A minibinder for a bacterial peroxidase

A phenylalanine on a short helix marked the site on this bacterial peroxidase. Around it lay small hydrophobic side chains, several acidic residues and a proline-containing loop. All structures and outcomes here came from computed predictions of the complex, not from measurement.

Target sequence: MAQPQSGIIPQPHQNALFLILRVRDPAFNGPAVARVVAGVPALVGRAETIDPAAKLVCTVSLGPEFWDVISPGKRPLGLRPFRAIEVGGRSAPSTGGDLLFHIISKRADLNFELATRVRNRLGETVEVMDEVHGFRYLDSRDLTGFIDGTENPKGKERAKVALIGAEDSAFAGGSYVFTQRYIHNLKKWAGVPRKDQEKVIGRRKRDSKELSDRDKPPTAHISRVVIEERGEELEIVRHSFPYGTVSESGLFFIAYSKNPDIPEKMLSRMMGIAGDAMHDHLMDYTRAVSGATFFAPSLAVLRALGSFAGGR

Starting binder, 71 residues: MPPFMTPEERRELLRVMRRAVRDPEANRELLRLMAKYYKRAVRLGLGGEAKEYLERLFRAKMAGVRARRAQ

Modelled complex:
Amino acid sequence: MAQPQSGIIPQPHQNALFLILRVRDPAFNGPAVARVVAGVPALVGRAETIDPAAKLVCTVSLGPEFWDVISPGKRPLGLRPFRAIEVGGRSAPSTGGDLLFHIISKRADLNFELATRVRNRLGETVEVMDEVHGFRYLDSRDLTGFIDGTENPKGKERAKVALIGAEDSAFAGGSYVFTQRYIHNLKKWAGVPRKDQEKVIGRRKRDSKELSDRDKPPTAHISRVVIEERGEELEIVRHSFPYGTVSESGLFFIAYSKNPDIPEKMLSRMMGIAGDAMHDHLMDYTRAVSGATFFAPSLAVLRALGSFAGGR
Amino acid sequence: MPPFMTPEERRELLRVMRRAVRDPEANRELLRLMAKYYKRAVRLGLGGEAKEYLERLFRAKMAGVRARRAQ
């Protein structure tokens, strides 16, 4: 198996930093940006030496438009723009992006240091579309108060779910990345009695035990995102984090998958366009303000992107 | 005819651009040539004109890439 970038498979730590960038003048800046991107693993390695115990990892991913600037004839089979959805007053906008840096460690300041080194290397070739400082909330809860990440694969299954293999062998060890930034209406949510919150999620709040089929409505969040096809559960590797201030906060949703259809199917069921005229009732308490897809190459493919800079 | 390149250079750039829609090696050559002609044009005081021309060429390549992907 070609070697994946460091941030895809490991379990989340206490802190994340998500940086979404747009490339300015991509026809002219594309090669220089690609060179910096190809060097990101080395930058990560150098920053890691500041405190190896912090377990710093990073994944850099490229959006479909910027991929086509650099490598139009040699692209992953499933790489495509985020599909915007607007239905019933609910919105999942497509905001896109050219680069995503997903930085994880035990130390927020080390994440910031790496992000600063990356931004300095890119300089004026990029602009920041979104910058999100994620934190672990209590015992890994979303700001709704419910345990997050309960549907994640474990152990060796994480690689099987996230990493491309023989189905697209030129891009083996790579992964499709799906992001949305959500802003929660926590005031409205706080007004919902706990038993009703539990029906919205599909789990007990205190211990995260799944509700019985009798008690779990089809509109519960876990009823909408747990999908079985041909006897197998469709899975994604989630690295989502709470974020924000006391004035505005929510969840930065990020998932890795070898199959980009899977997160799209999950979103369709959440939004209510999956053909059963039902939507995830969690969507009544939160809204997406960004949506983007990216491709996270293997280390070998990432290094090869640097060769697109002419005359080096 | 852009004043910062010869007719022969223009013909080669267009030929490379058409191939760049499908071929990563031609795309790399296209980006190299664009950088080359932009640098020359800047030295001649024609940077604005060059940027306009070369960006239109690149947008045509990107449109070709999108059209091929849609098929």

At the start, binder helices 2 and 3 faced the target. The binder's Met34, Tyr38, Lys51, Leu54 and Glu55 surrounded that phenylalanine, target Phe28. Binder Lys51, Arg66 and Arg69 formed salt bridges with target Asp25, Glu65 and Asp68, respectively. Each candidate was built on the best design so far and compared with it.

Candidate 1 had alanine in place of Pro24, which grazed target Lys74, and arginine in place of Glu55, which lay against target Phe28 near Asp25. It came out ahead in the prediction, and both substitutions were kept. Ala24 rested on target Lys74 and made a backbone hydrogen bond with Pro72. Arg55 formed a salt bridge with target Asp25, while binder Met34 loosened from target Phe28. Turning charge repulsion into attraction and freeing a backbone amide could each have helped.

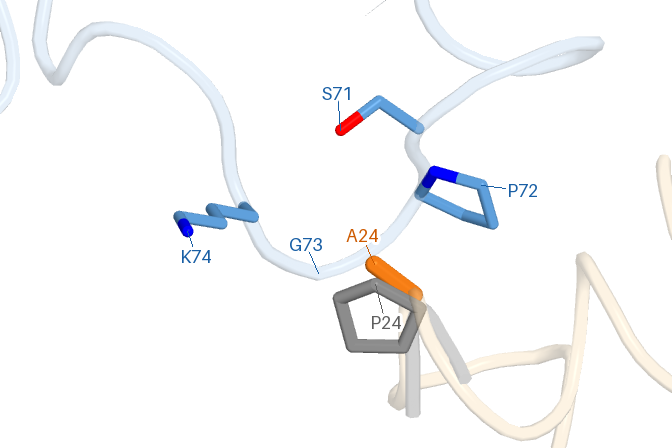
Alanine (orange) in place of binder Pro24 (gray), with target Ser71 through Lys74 in blue. Here and below, any dashes link polar atoms that lie close in one sampled model; the text counts only contacts that most of the models share.

Candidate 2 put asparagine in place of Ala24, the new partner of target Pro72 and Lys74. The prediction placed it far ahead, and Asn24 was carried forward. The asparagine hydrogen-bonded to target Ser71 and the backbone of Gly73, suggesting that a short amide suited this loop's polar groups. Binder Arg68 also gained a hydrogen bond to the target backbone at Pro72, while binder Asn27 lost one at target Ile70.

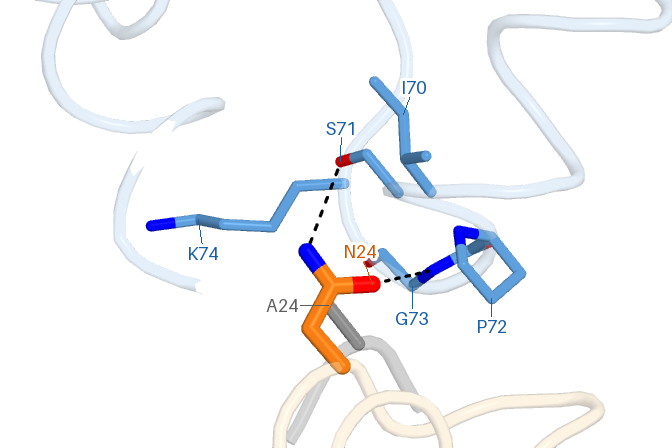
Asparagine in place of binder Ala24, beside target Ile70 through Lys74.

Candidate 3 had isoleucine in place of Leu13, a helix 1 residue with no lasting target contact. It came out about level and was not kept. Ile13 also stayed clear of the target, probably explaining the indifference, although binder Met34 now touched target Ala27.

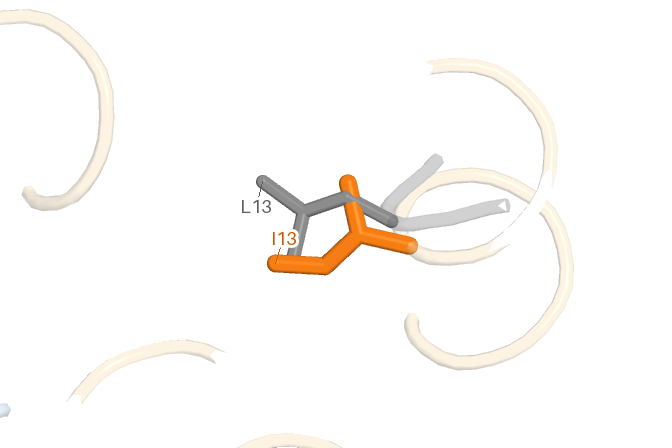
Isoleucine in place of binder Leu13, with no target residue near enough to draw.

In candidate 4, arginine stood in place of Lys61, which hydrogen-bonded to the backbone of target Asp68. The prediction hardly moved, so lysine stayed. Arg61 kept that bond and also reached target Pro72. Either long, basic side chain seemed able to serve here.

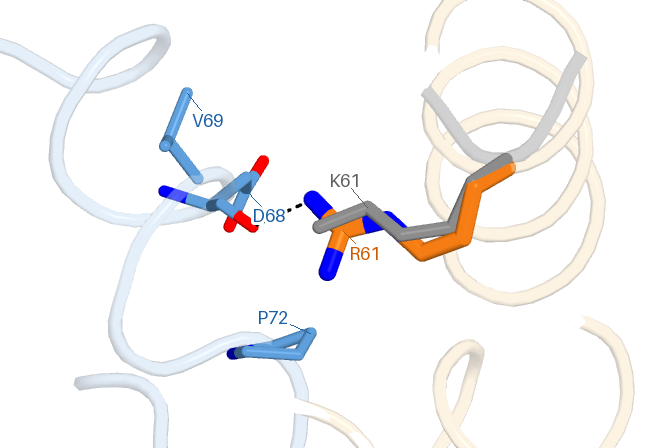
Arginine in place of binder Lys61, with target Asp68, Val69 and Pro72.

Candidate 5 combined tryptophan in place of Leu31, which touched target Pro31 and Phe308, with tyrosine in place of Phe58, which covered target Ala27 and Val69. It finished about even and was set aside. Trp31 met target Gly30, Pro31, Val69 and Ile70, and Tyr58 added target Pro26. Among other shifts, binder Lys51 lost its salt bridge and Lys61 its bond to target Asp68, so the extra packing may have been offset.

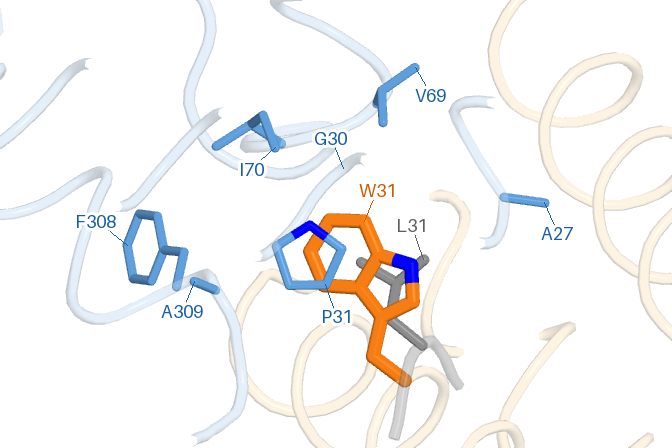
Tryptophan in place of binder Leu31, among target Gly30, Pro31, Val69, Ile70 and Phe308.

Candidate 6 had arginine in place of Met62, which lay across target Glu65, Asp68 and Val69. This one came out behind in the prediction. Arg62 formed a salt bridge with target Glu65 but gave up the methionine's packing, which was apparently worth more than another charge pair.

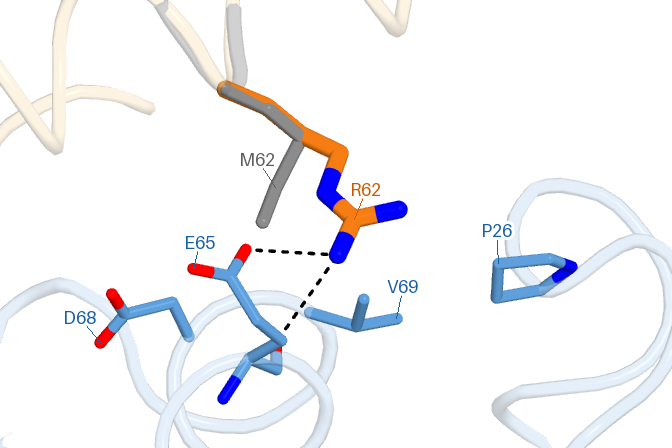
Arginine in place of binder Met62, with target Pro26, Glu65, Asp68 and Val69.

Candidate 7 again had isoleucine in place of the distant Leu13, now with phenylalanine in place of Arg28, which leaned on target Phe308. It came out neither ahead nor behind, and neither substitution was kept. The new ring spread over target Phe308, Ala309 and Gly310. Being near the chain's end, that stretch may have offered little to grip.

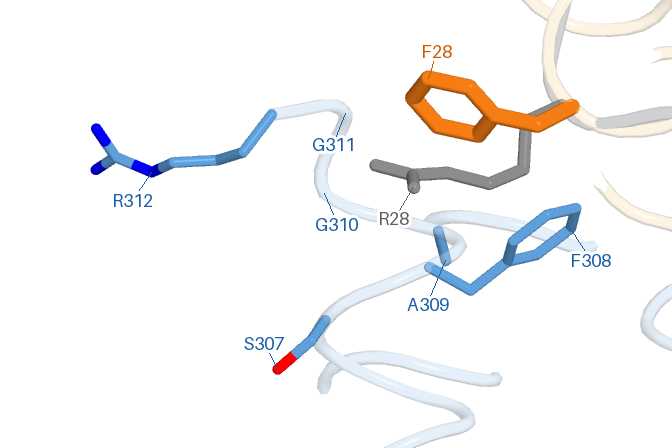
Phenylalanine in place of binder Arg28, along target Ser307 through Arg312.

Candidate 8 put phenylalanine in place of Asn24, the hydrogen-bonding partner of target Ser71 and Gly73. It fell behind the best design so far. The ring touched target Ser71 and Lys74 but could not replace those bonds, the likely cost. Binder Arg68 also lost its bond to target Pro72, and target Glu65 traded contact with binder Met62 for a salt bridge to binder Arg69.

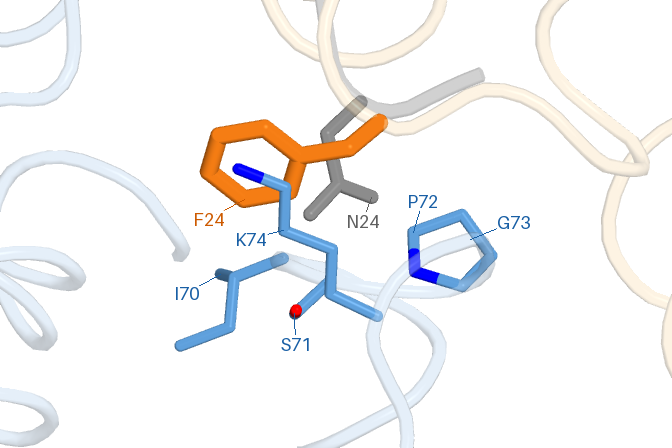
Phenylalanine in place of binder Asn24, beside target Ile70 through Lys74.

Candidate 9 had isoleucine in place of that same Asn24, plus methionine in place of Arg69, which lay against the like-charged target Arg75. The pair came out far behind. Ile24 touched only target Ser71, Met69 still met target Arg75, and binder Met62 left target Glu65. The missing loop hydrogen bonds probably mattered again, though the methionine's share could not be separated.

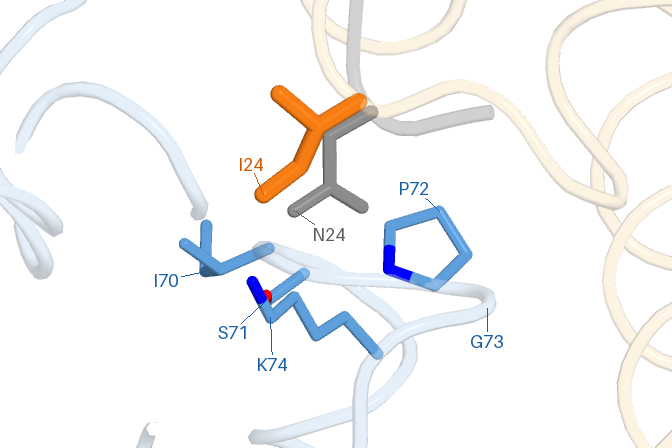
Isoleucine in place of binder Asn24, with target Ser71, Pro72 and Gly73.

Candidate 10 carried valine in place of Arg28 and lysine in place of Arg69, the neighbors of target Phe308 and Arg75, respectively. The prediction was essentially unchanged, and both arginines stayed. Each replacement kept its predecessor's partner, which may explain the tolerance, although binder Val65 slipped off target Pro72.

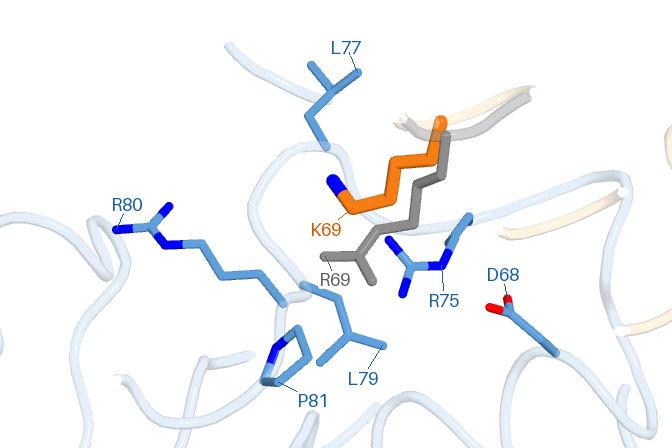
Lysine in place of binder Arg69, near target Asp68, Arg75 and Arg80.

Candidate 11 had serine in place of Phe58, whose ring covered target Ala27 and Val69. The prediction put it behind. Ser58 only brushed target Ala27 and was presumably too small and polar to cover this hydrophobic patch.

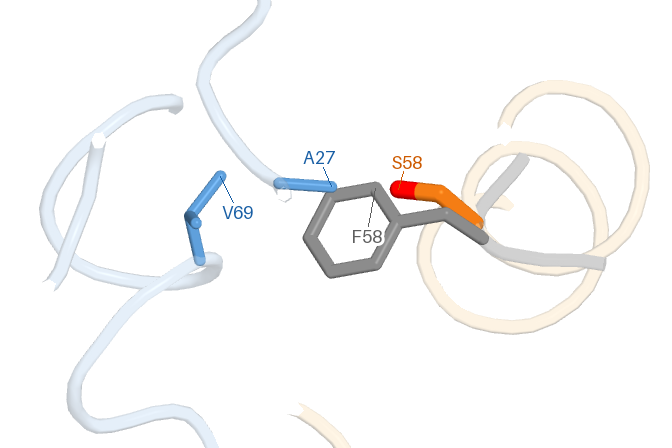
Serine in place of binder Phe58, opposite target Ala27 and Val69.

Candidate 12 paired asparagine in place of Asp23, a loop residue in faint contact with target Gly73, with valine in place of Arg28, beside target Phe308. It came out far behind, and the binder could not be placed reliably. Val28 had been tolerated in candidate 10, so suspicion fell on Asn23. The aspartate may have stabilized the start of helix 2, but its target contacts did not explain the result.

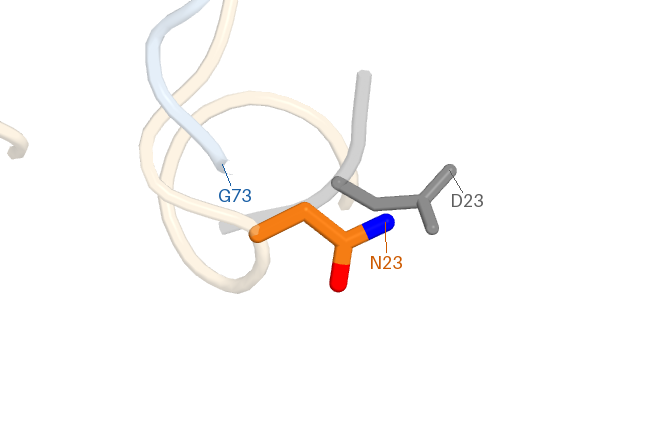
Asparagine in place of binder Asp23 near target Gly73, with the variant laid onto the earlier pose.

Candidate 13 had proline in place of Arg55, the salt-bridge partner of target Asp25, and lysine in place of Arg69, next to target Arg75. It landed far behind, with no dependable arrangement of the complex. Proline was the likelier cause, since Lys69 had been tolerated in candidate 10. It would remove the charge pair and could distort helix 3.

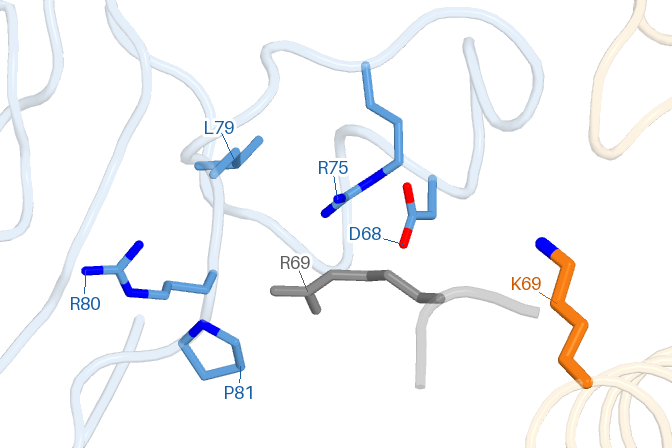
Lysine in place of binder Arg69 near target Asp68 and Arg75, with the variant laid onto the earlier pose.

Candidate 14 put leucine in place of Arg28, which touched target Phe308, and alanine in place of Met62, which spanned target Glu65, Asp68 and Val69. The prediction left it far behind. The binder sat differently, with Leu28 against target Val192 and Asp196 and Ala62 lacking any consistent partner. Lost methionine packing would fit candidate 6, but the leucine could also have contributed.

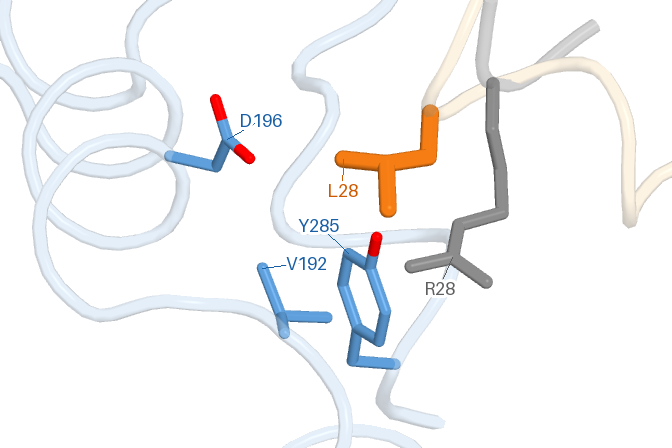
Leucine in place of binder Arg28 near target Val192, Asp196 and Tyr285, with the old binder laid onto the new pose.

Candidate 15 had alanine in place of Arg32, by then without a regular target contact, and isoleucine in place of Met34, which skimmed target Ala27 and Phe28. It came out ahead and became the best design so far. Ala32 stayed clear of the target, Ile34 settled against target Ala27 and Phe28, and binder Leu31 also reached target Ala27. A snugger fit from the branched side chain was a plausible reason, though neither substitution was tested alone.

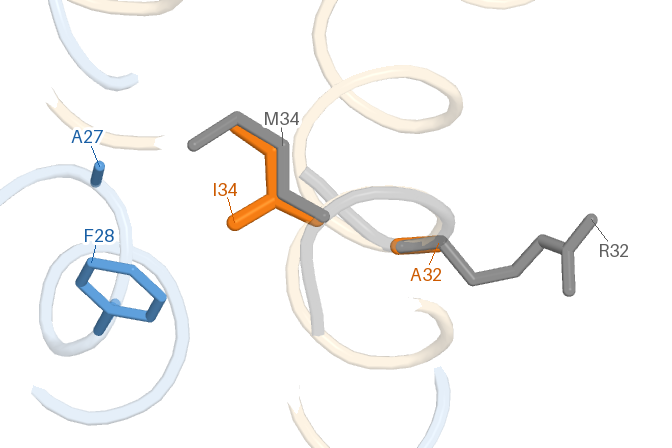
Isoleucine in place of binder Met34 and alanine in place of Arg32, with target Ala27 and Phe28.

Candidate 16 had methionine in place of Asn27, which hydrogen-bonded to the target backbone at Val69 and touched Pro72, and asparagine in place of Arg55, which paired with target Asp25. It came out far behind. No trustworthy placement emerged, so new contacts could not be read. Losing the hydrogen bond, the salt bridge or both may have been responsible.

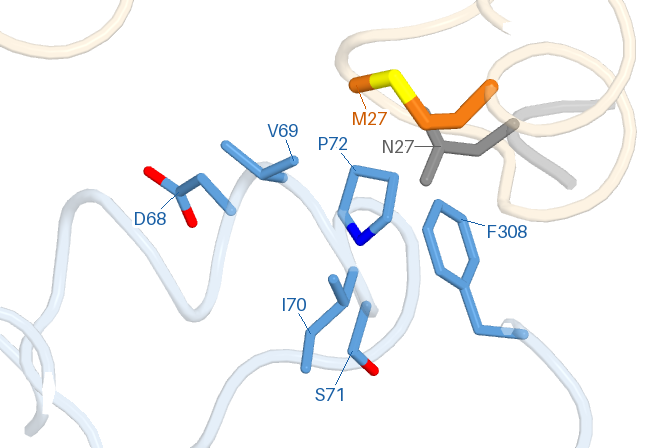
Methionine in place of binder Asn27, with target Asp68 through Pro72 and Phe308.

Candidate 15 was the best design overall, far ahead of the start in the prediction and with a confidently modelled interface. It carried asparagine in place of Pro24, alanine in place of Arg32, isoleucine in place of Met34 and arginine in place of Glu55.

Final sequence: MPPFMTPEERRELLRVMRRAVRDNEANRELLALIAKYYKRAVRLGLGGEAKEYLRRLFRAKMAGVRARRAQ

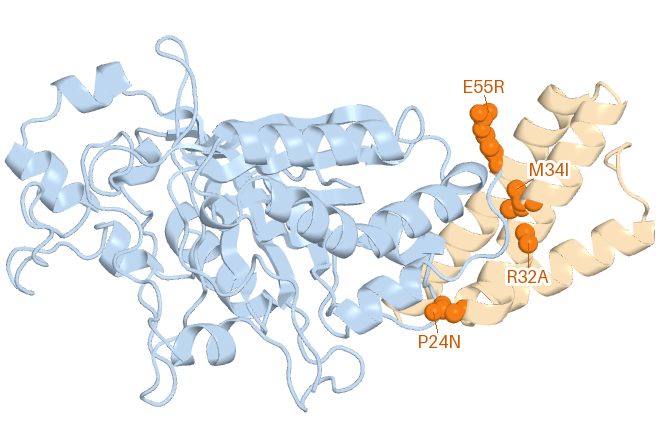
The final complex, with the target pale blue, the binder pale orange and side chains that differ from the start as orange spheres.

The predictions favored a hydrophobic center, with binder Ile34, Tyr38 and Leu54 around target Phe28, Leu31 on target Pro31, a large ring at position 58 over target Ala27 and Val69, and methionine at 62 alongside. At the edges they favored short amides at binder positions 24 and 27, hydrogen-bonding to the target between Val69 and Gly73, and basic residues at 51, 55, 66 and 69 facing target Asp25, Glu65 and Asp68. Binder positions 13, 28 and 61 tolerated some substitutions, and added contacts alone did not ensure a gain. The predictions disfavored hydrophobic replacements for the binder's Asn24, serine at 58 and arginine at 62. On the less certain evidence of paired substitutions, they also argued against alanine at 62 and against giving up the binder's Asp23, Asn27 or Arg55.